Interviewer: The target is the VWFC domain of bovine CCN family member 2: APCVFGGTVYQSGESFQSSCKYQCTCLDGSVGCVPLCSVDVRLPSPDCPFPRRVKLPGKCCEEWVCD

The starting antibody Fv, numbered sequentially along each chain, is: VH: QVQLVQSGAEVKKPGASVKVSCKASGYTFTSYAINWVRQATGQGLEWMGWILPNSGYTGYAQKFQGRVTMTRNTSISTAYMELSSLRSEDTAVYYCARAGTKDRSGYFDYWGQGTTVTVSS VL: QSVLTQPPSVSAAPGQKVTISCSGSSSNIGMTDVSWYQQLPGTAPKLLIYDDYKRPSGIPDRFSGSKSGTSATLGITGLQTGDEADYYCGTWDTSLGDEYVFGGGTKLTVL

Backbone model:
Amino acid sequence: APCVFGGTVYQSGESFQSSCKYQCTCLDGSVGCVPLCSVDVRLPSPDCPFPRRVKLPGKCCEEWVCD
Amino acid sequence: QVQLVQSGAEVKKPGASVKVSCKASGYTFTSYAINWVRQATGQGLEWMGWILPNSGYTGYAQKFQGRVTMTRNTSISTAYMELSSLRSEDTAVYYCARAGTKDRSGYFDYWGQGTTVTVSS
Amino acid sequence: QSVLTQPPSVSAAPGQKVTISCSGSSSNIGMTDVSWYQQLPGTAPKLLIYDDYKRPSGIPDRFSGSKSGTSATLGITGLQTGDEADYYCGTWDTSLGDEYVFGGGTKLTVL
Repeated sequence: APCVFGGTVYQSGESFQSSCKYQCTCLDGSVGCVPLCSVDVRLPSPDCPFPRRVKLPGKCCEEWVCD
Repeated sequence: QVQLVQSGAEVKKPGASVKVSCKASGYTFTSYAINWVRQATGQGLEWMGWILPNSGYTGYAQKFQGRVTMTRNTSISTAYMELSSLRSEDTAVYYCARAGTKDRSGYFDYWGQGTTVTVSS
Repeated sequence: QSVLTQPPSVSAAPGQKVTISCSGSSSNIGMTDVSWYQQLPGTAPKLLIYDDYKRPSGIPDRFSGSKSGTSATLGITGLQTGDEADYYCGTWDTSLGDEYVFGGGTKLTVL
């Protein structure tokens, strides 16, 4: 069975990326995804008073940005 | 130049149906999904569903499942949205919008001018 | 109540900058690409930003988009009176049969 994900129809067995951060596969009507970005919960630098985790232009994964 | 031209305003009574058309030009109609979005006066945008013109595949928002039918006629590059069992809260401007990427959706890059549908007794 | 939450209004003076937030969840903003739409009074919406940060041809670079976790932000610098409009974020939500969802909209006033 095909899958519908993010406004796109995928055939069973088809693989694709979602927001370049997830690798997904359609299997018989169900979509399974694994993250492509690090799940490392590395804390921001201690000398960064207002850290934000953002997705920068041209980057797939979020990065810490210090204000 | 991509253009989506919609049919004119409609006035309907509760319980009736309305069918809005959306004629596409300036691109290969069968390669891009058509989405339907409505907006009641002074309110926000509400997605209703989409159609892939090549296959005729449709996906509907659960809120409209059972009341909405989206179709197309590829020979005249026209998409249709029909909403049945109309109620006063269906009074809105109805837009068609094209997906911005071939054979997939993700954002809506061209919009029709809107069709006002008024439901009143 | 919108699946995506936006402030109902924001305002700033000409020449200033403003940001408009869009708060969602892991099944939408956290997983799928965000778009922003501008709706000038009496007109159809117009695409401003797609794929989280990209601008279509013809949109000036004073409009920018960014995303963090399950929140997205539209930035507008160098405000002009012609920027007075309603602004909507939108994305696909994968939790309930794959539906497109919009934020409730933000009215920008340039004073």

Designer: All structures and outcomes here come from computation, not from binding measurements.

Interviewer: The first round is VH W50Y. What does that tryptophan touch?

Designer: It sits in CDR-H2, against the target's Val4 and Gly7. The mutation is disfavored by the calculation, so the starting design remains our reference. No reliable bound arrangement emerges with tyrosine, which leaves the cause unclear.

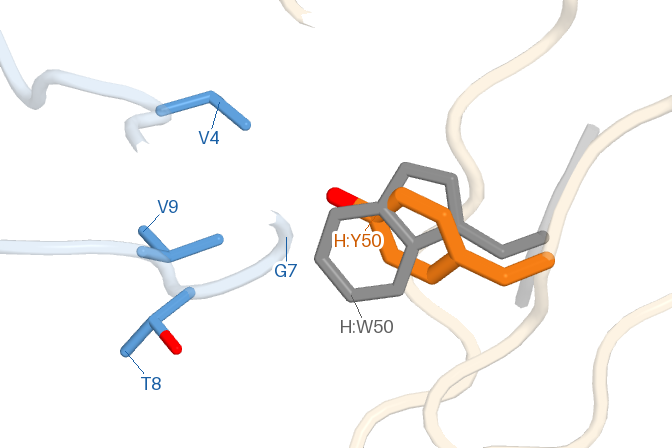
VH W50Y near target Val4, Gly7, Thr8 and Val9, with the old side chain gray, the new one orange and target residues blue. The close-ups each come from a single predicted structure, whose polar contacts are dashed; the text counts only contacts that most of the models share.

Interviewer: What about VL M31F, in CDR-L1?

Designer: The methionine lies against target Phe5 and Tyr22, while its backbone hydrogen-bonds to Ser18. The calculation disfavors phenylalanine and cannot place the complex with confidence. A rigid ring may fit beside those aromatics less easily than a flexible chain.

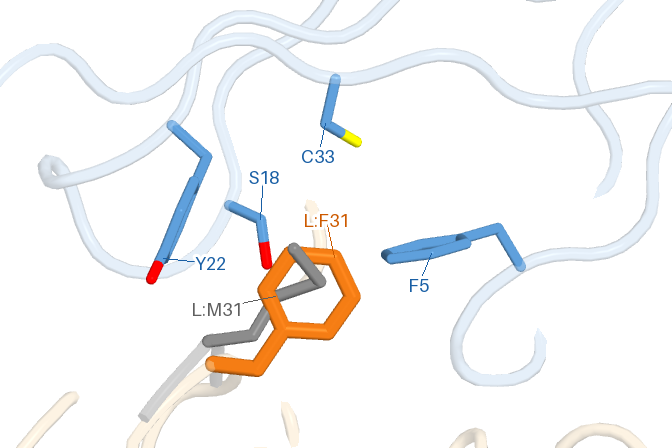
VL M31F with target Phe5, Ser18, Tyr22 and Cys33.

Interviewer: And VL T94V?

Designer: This CDR-L3 threonine rests on the target's Phe5. The result is essentially level with the reference, so threonine stays. Valine has a similar shape and makes the same contact, suggesting that the hydroxyl matters little.

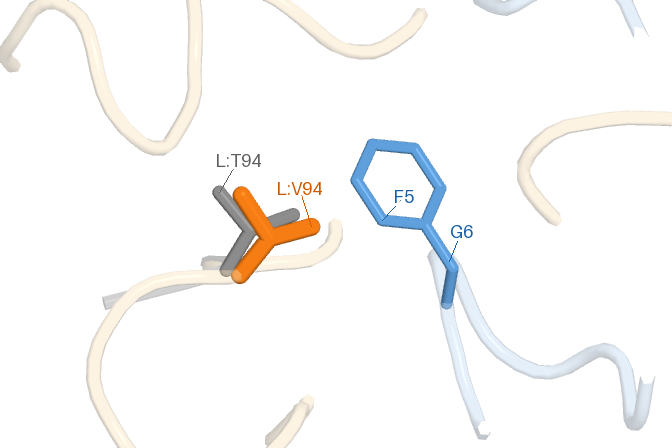
VL T94V beside target Phe5 and Gly6.

Interviewer: How does VH W50H fare?

Designer: It replaces the tryptophan on target Val4 and Gly7, and the calculation has no real preference, so it is not adopted. Histidine keeps Gly7 but loses Val4. Elsewhere, VL Asp52 and Tyr53 gain packing on target Lys55, and the tyrosine also reaches Gly58. Those gains may offset the loss, though why histidine is tolerated when tyrosine is not remains unexplained.

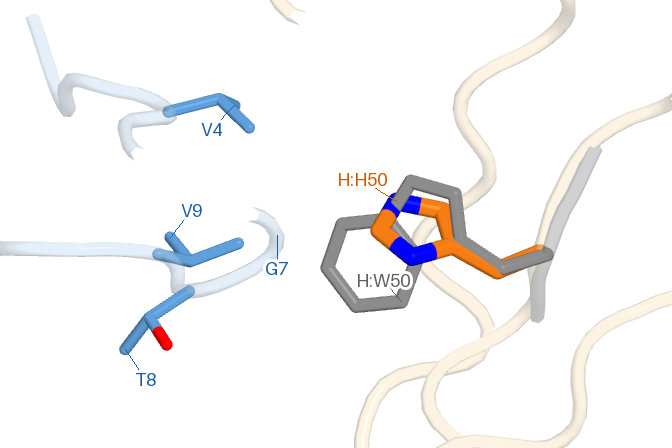
VH W50H with target Val4, Gly7, Thr8 and Val9.

Interviewer: What happens with VH R104Q, in CDR-H3?

Designer: The arginine only grazes the target's Thr8. Glutamine is disfavored, and the model gives no dependable picture of the complex. Arginine's charge or length might support the loop, but its faint contact doesn't explain the result.

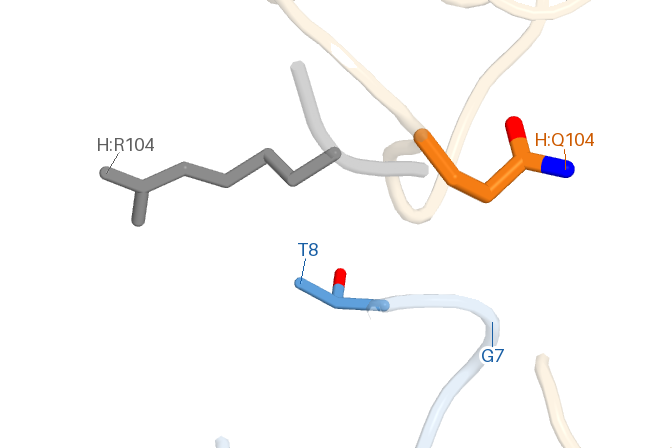
VH R104Q near target Gly7 and Thr8.

Interviewer: And VL G30M?

Designer: This CDR-L1 glycine lies just within reach of target Lys21 and Tyr22. Methionine is slightly disfavored by the calculation. It packs against Tyr22, while VH Arg104 gains contacts with target Phe5, Thr8 and Phe16. However, VH Trp50 leaves target Gly7, and VL Gly69 loses its backbone hydrogen bond to target Glu62. The interface seems to shift, giving up a little more than it gains.

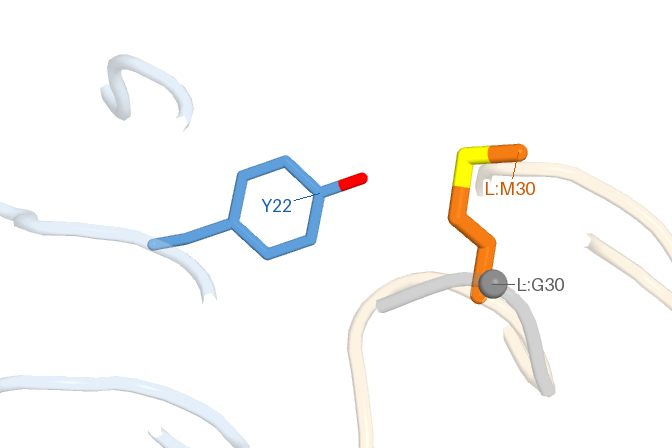
VL G30M beside target Tyr22.

Interviewer: What does VL Y53L do?

Designer: The tyrosine, in CDR-L2, leans on the target's Pro57. Leucine is favored by the calculation, and this design becomes the reference. The new side chain lies along target Lys55, Leu56 and Pro57, and neighboring VL Asp52 adds packing to its salt bridge with Lys55. A compact, branched hydrophobic group probably follows this loop more closely than a flat ring.

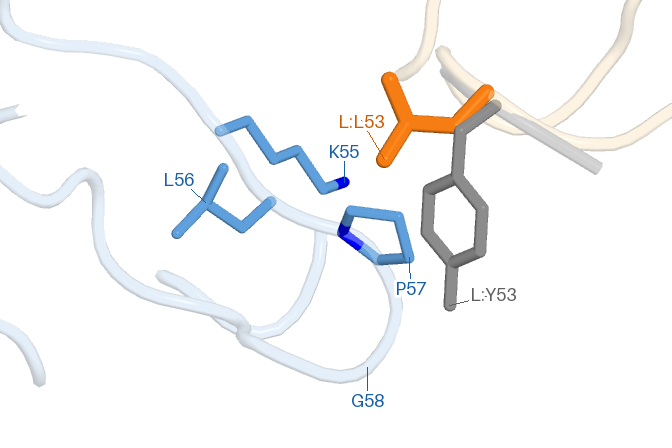
VL Y53L with target Lys55, Leu56, Pro57 and Gly58.

Interviewer: Next is VH S105N, in CDR-H3.

Designer: The serine touches target Gly7, and their backbones share a hydrogen bond. The calculation slightly favors asparagine, so it joins VL Y53L in the reference. Its contacts are the same as serine's, and VL Asp98 loses packing on target Gly6, so the contacts don't account for the small gain.

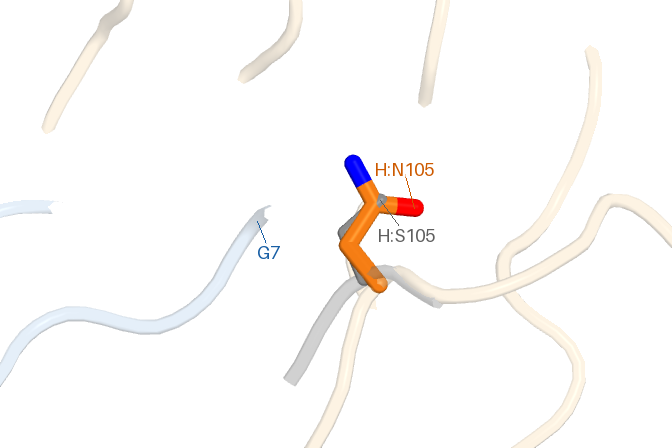
VH S105N beside target Gly7.

Interviewer: What about VL I29Y?

Designer: This CDR-L1 isoleucine scarcely reaches target Lys21. The mutation is disfavored. Tyrosine finds no consistent target contact, and although VL Met31 and Asp98 gain some packing, VH Asn105 loses its backbone bond to target Gly7 and VL Leu53 leaves target Pro57. Isoleucine may serve mainly to hold its own loop in shape.

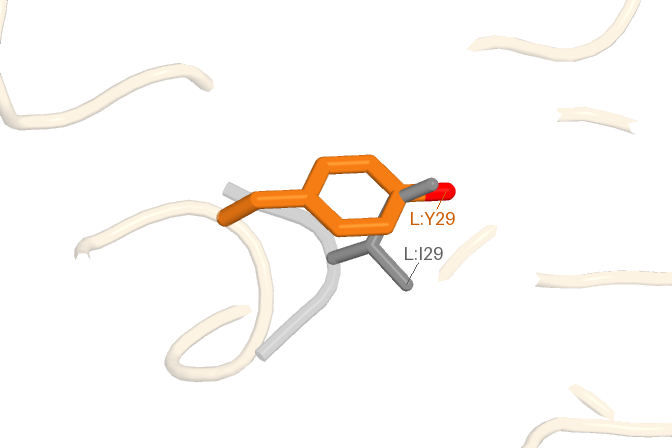
VL I29Y, with no target residue close enough to be drawn.

Interviewer: How does VL M31L compare?

Designer: Methionine contacts target Phe5 and Tyr22, with a backbone bond to Ser18. The calculation disfavors leucine. It preserves those contacts, but adjacent VL Gly30 loses its backbone hydrogen bond to target Lys21. Perhaps an unbranched chain fits here with less strain on the loop.

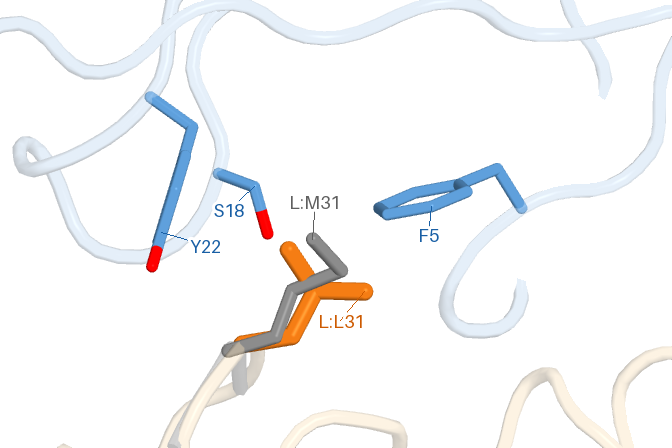
VL M31L with target Phe5, Ser18 and Tyr22.

Interviewer: And VL D98I, in CDR-L3?

Designer: The aspartate sits against target Val4 and Phe5 and hydrogen-bonds to the backbone of Gly6 and Gly7. Isoleucine is strongly disfavored by the calculation, and the binder's placement becomes uncertain. A hydrocarbon side chain cannot accept hydrogen bonds, so an anchor is probably lost.

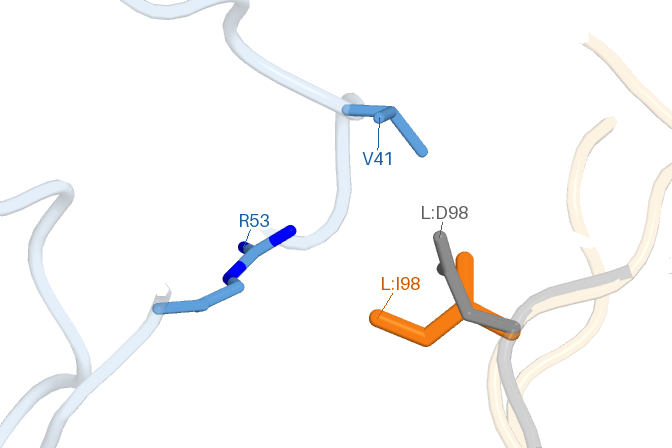
VL D98I with target Val41 and Arg53, the old binder laid onto the new pose.

Interviewer: What happens with VL W92Q?

Designer: This CDR-L3 tryptophan covers target Gly6 and Gly7 and, in the current reference, hydrogen-bonds to the Gly6 backbone. The calculation disfavors glutamine by a wide margin, yielding no trustworthy complex. Glycines leave their backbone exposed, and a broad ring likely covers it in a way glutamine cannot.

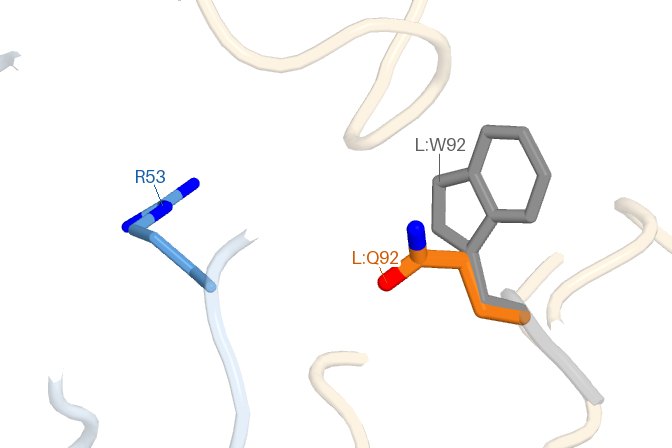
VL W92Q with target Arg53, the old binder laid onto the new pose.

Interviewer: This round repeats VL M31F on the updated reference.

Designer: Methionine still meets target Phe5, Tyr22 and Ser18. Once again, phenylalanine is disfavored. This time its contacts can be read: it keeps those of methionine and adds target Cys33. They don't explain the setback, though a need for flexibility would fit both this result and leucine's.

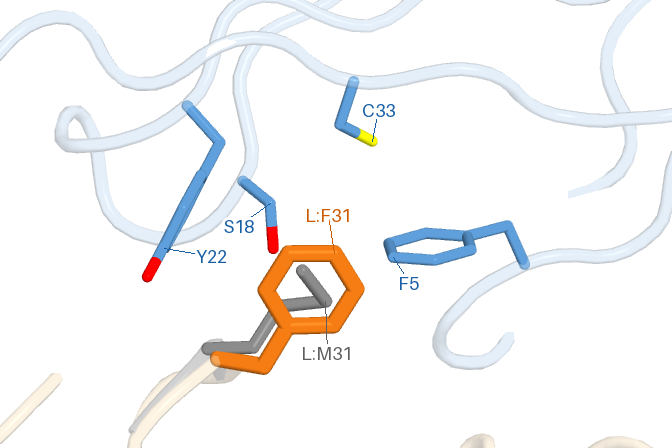
VL M31F among target Phe5, Ser18, Tyr22 and Cys33.

Interviewer: What about VL W92S?

Designer: It replaces the tryptophan lying over target Gly6 and Gly7. Serine is heavily disfavored, and the model settles on no convincing arrangement. As with glutamine, a smaller polar group apparently cannot stand in for the ring, even if it is capable of hydrogen bonding.

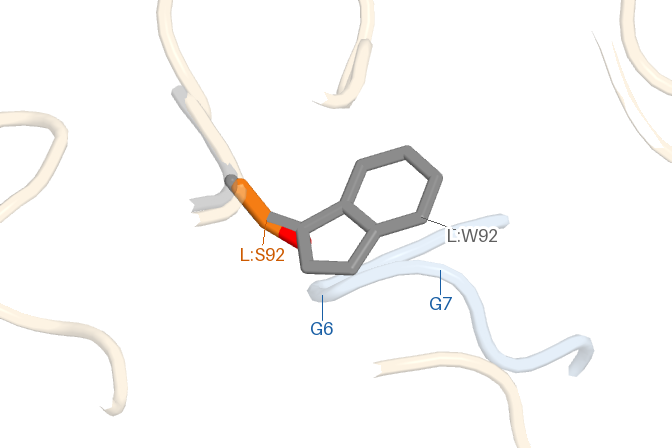
VL W92S beside target Gly6 and Gly7.

Interviewer: And VL D98M?

Designer: Aspartate bonds to the backbone of those same target glycines. The calculation strongly disfavors methionine, whose contacts cannot be assigned reliably. Flexibility and hydrophobic surface seem to be no substitute for the carboxylate.

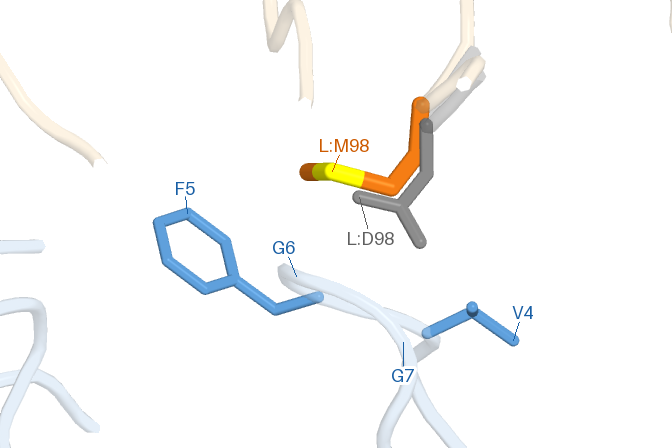
VL D98M with target Val4, Phe5, Gly6 and Gly7.

Interviewer: How does VL D98Y fare?

Designer: Here the aspartate nestled against target Val4 through Gly7 gives way to an aromatic residue. Tyrosine is also sharply disfavored, with no well-defined complex. Its hydroxyl can hydrogen-bond, but probably sits too far out to reproduce aspartate's geometry.

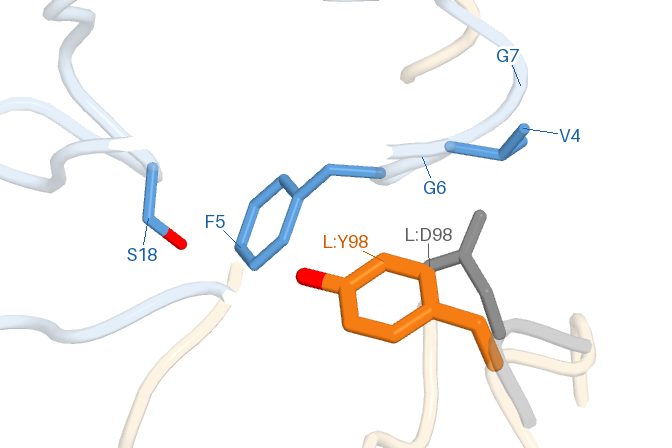
VL D98Y with target Val4, Phe5, Gly6, Gly7 and Ser18.

Interviewer: What does VL T94V do on the current reference?

Designer: Threonine still rests on target Phe5. The calculation is again indifferent, and the mutation is left out. Valine keeps that contact, while VL Met31 gains target Cys33 and VL Asp98 regains packing on target Gly6. Extra contacts need not mean better predicted binding.

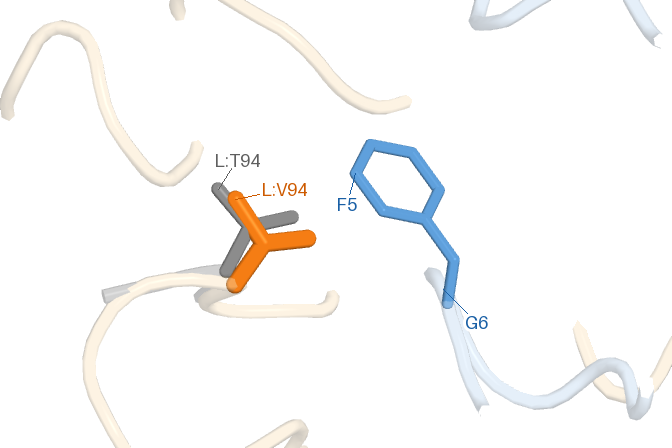
VL T94V near target Phe5 and Gly6.

Interviewer: And VL G30Y?

Designer: In this reference, the glycine's backbone hydrogen-bonds to target Lys21. Tyrosine comes out about even, so glycine stays. The bond survives, the ring lies against Lys21 and Tyr22, and VL Met31 reaches target Cys33, but VL Trp92 loses its hydrogen bond to target Gly6. As with methionine here, local packing appears to carry a cost elsewhere.

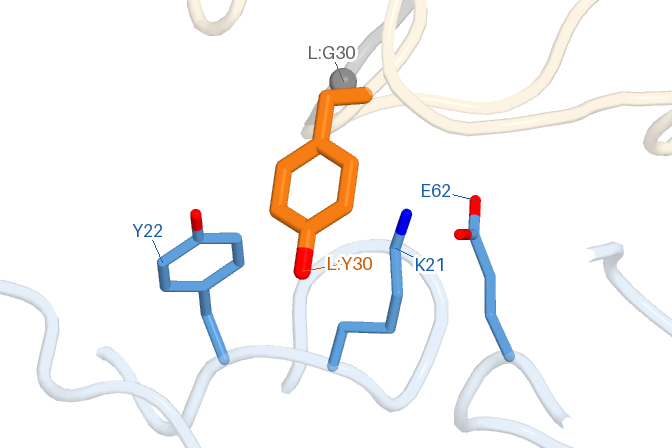
VL G30Y with target Lys21, Tyr22 and Glu62.

Interviewer: What about VH Y57L, in CDR-H2?

Designer: The tyrosine contacts target Val4 and Val9. Leucine is slightly favored by the calculation and is carried forward. It keeps only Val9, while VH Asn105 trades its backbone bond with target Gly7 for one with Thr8. The smaller side chain may let VH settle a little differently against that strand.

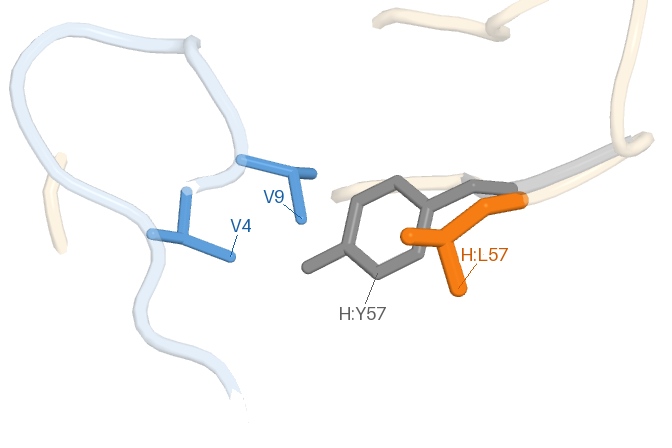
VH Y57L beside target Val4 and Val9.

Interviewer: Which design is best overall?

Designer: The one combining VH Y57L/S105N with VL Y53L. The calculation strongly favors it over the start, although its predicted interface is only moderately confident.

Its sequence is: VH: QVQLVQSGAEVKKPGASVKVSCKASGYTFTSYAINWVRQATGQGLEWMGWILPNSGLTGYAQKFQGRVTMTRNTSISTAYMELSSLRSEDTAVYYCARAGTKDRNGYFDYWGQGTTVTVSS VL: QSVLTQPPSVSAAPGQKVTISCSGSSSNIGMTDVSWYQQLPGTAPKLLIYDDLKRPSGIPDRFSGSKSGTSATLGITGLQTGDEADYYCGTWDTSLGDEYVFGGGTKLTVL

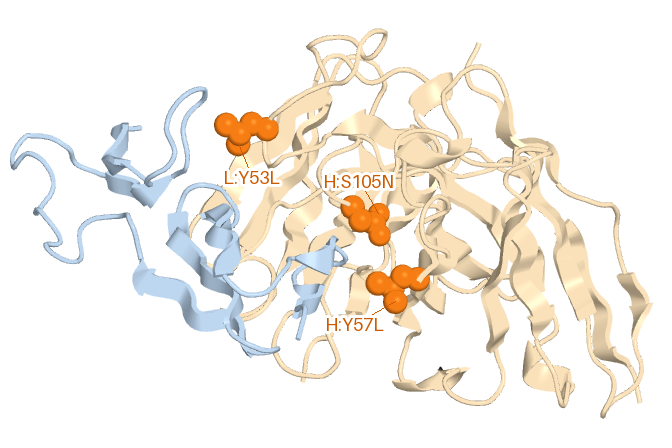
The whole final complex, with the target pale blue, the binder pale orange and side chains that differ from the start as orange spheres.

Interviewer: So what does this target want from a binder?

Designer: Above all, the predictions favor a close match to the backbone of its Gly6 and Gly7 loop. VL Asp98 supplies a short hydrogen-bond acceptor and VL Trp92 a broad aromatic face, and every replacement tried at either position is strongly disfavored. Beside target Phe5 and Tyr22, flexible VL Met31 is preferred to leucine or phenylalanine.

Along the target's Lys55 to Pro57 loop, the predictions favor VL Leu53 over tyrosine, next to the salt bridge from VL Asp52. There are milder preferences for VH Leu57 on target Val9 and VH Asn105 by target Gly7. VL Thr94 can be valine, VL Gly30 tyrosine and VH Trp50 histidine, each with little predicted effect.

The predictions argue against tyrosine in place of VH Trp50 and, mildly, methionine in place of VL Gly30. They also favor keeping VL Ile29 and VH Arg104 over the replacements tried, even though both hardly touch the target. Throughout, they favor preserving the fit at the glycine loop over adding bulk merely to make more contacts.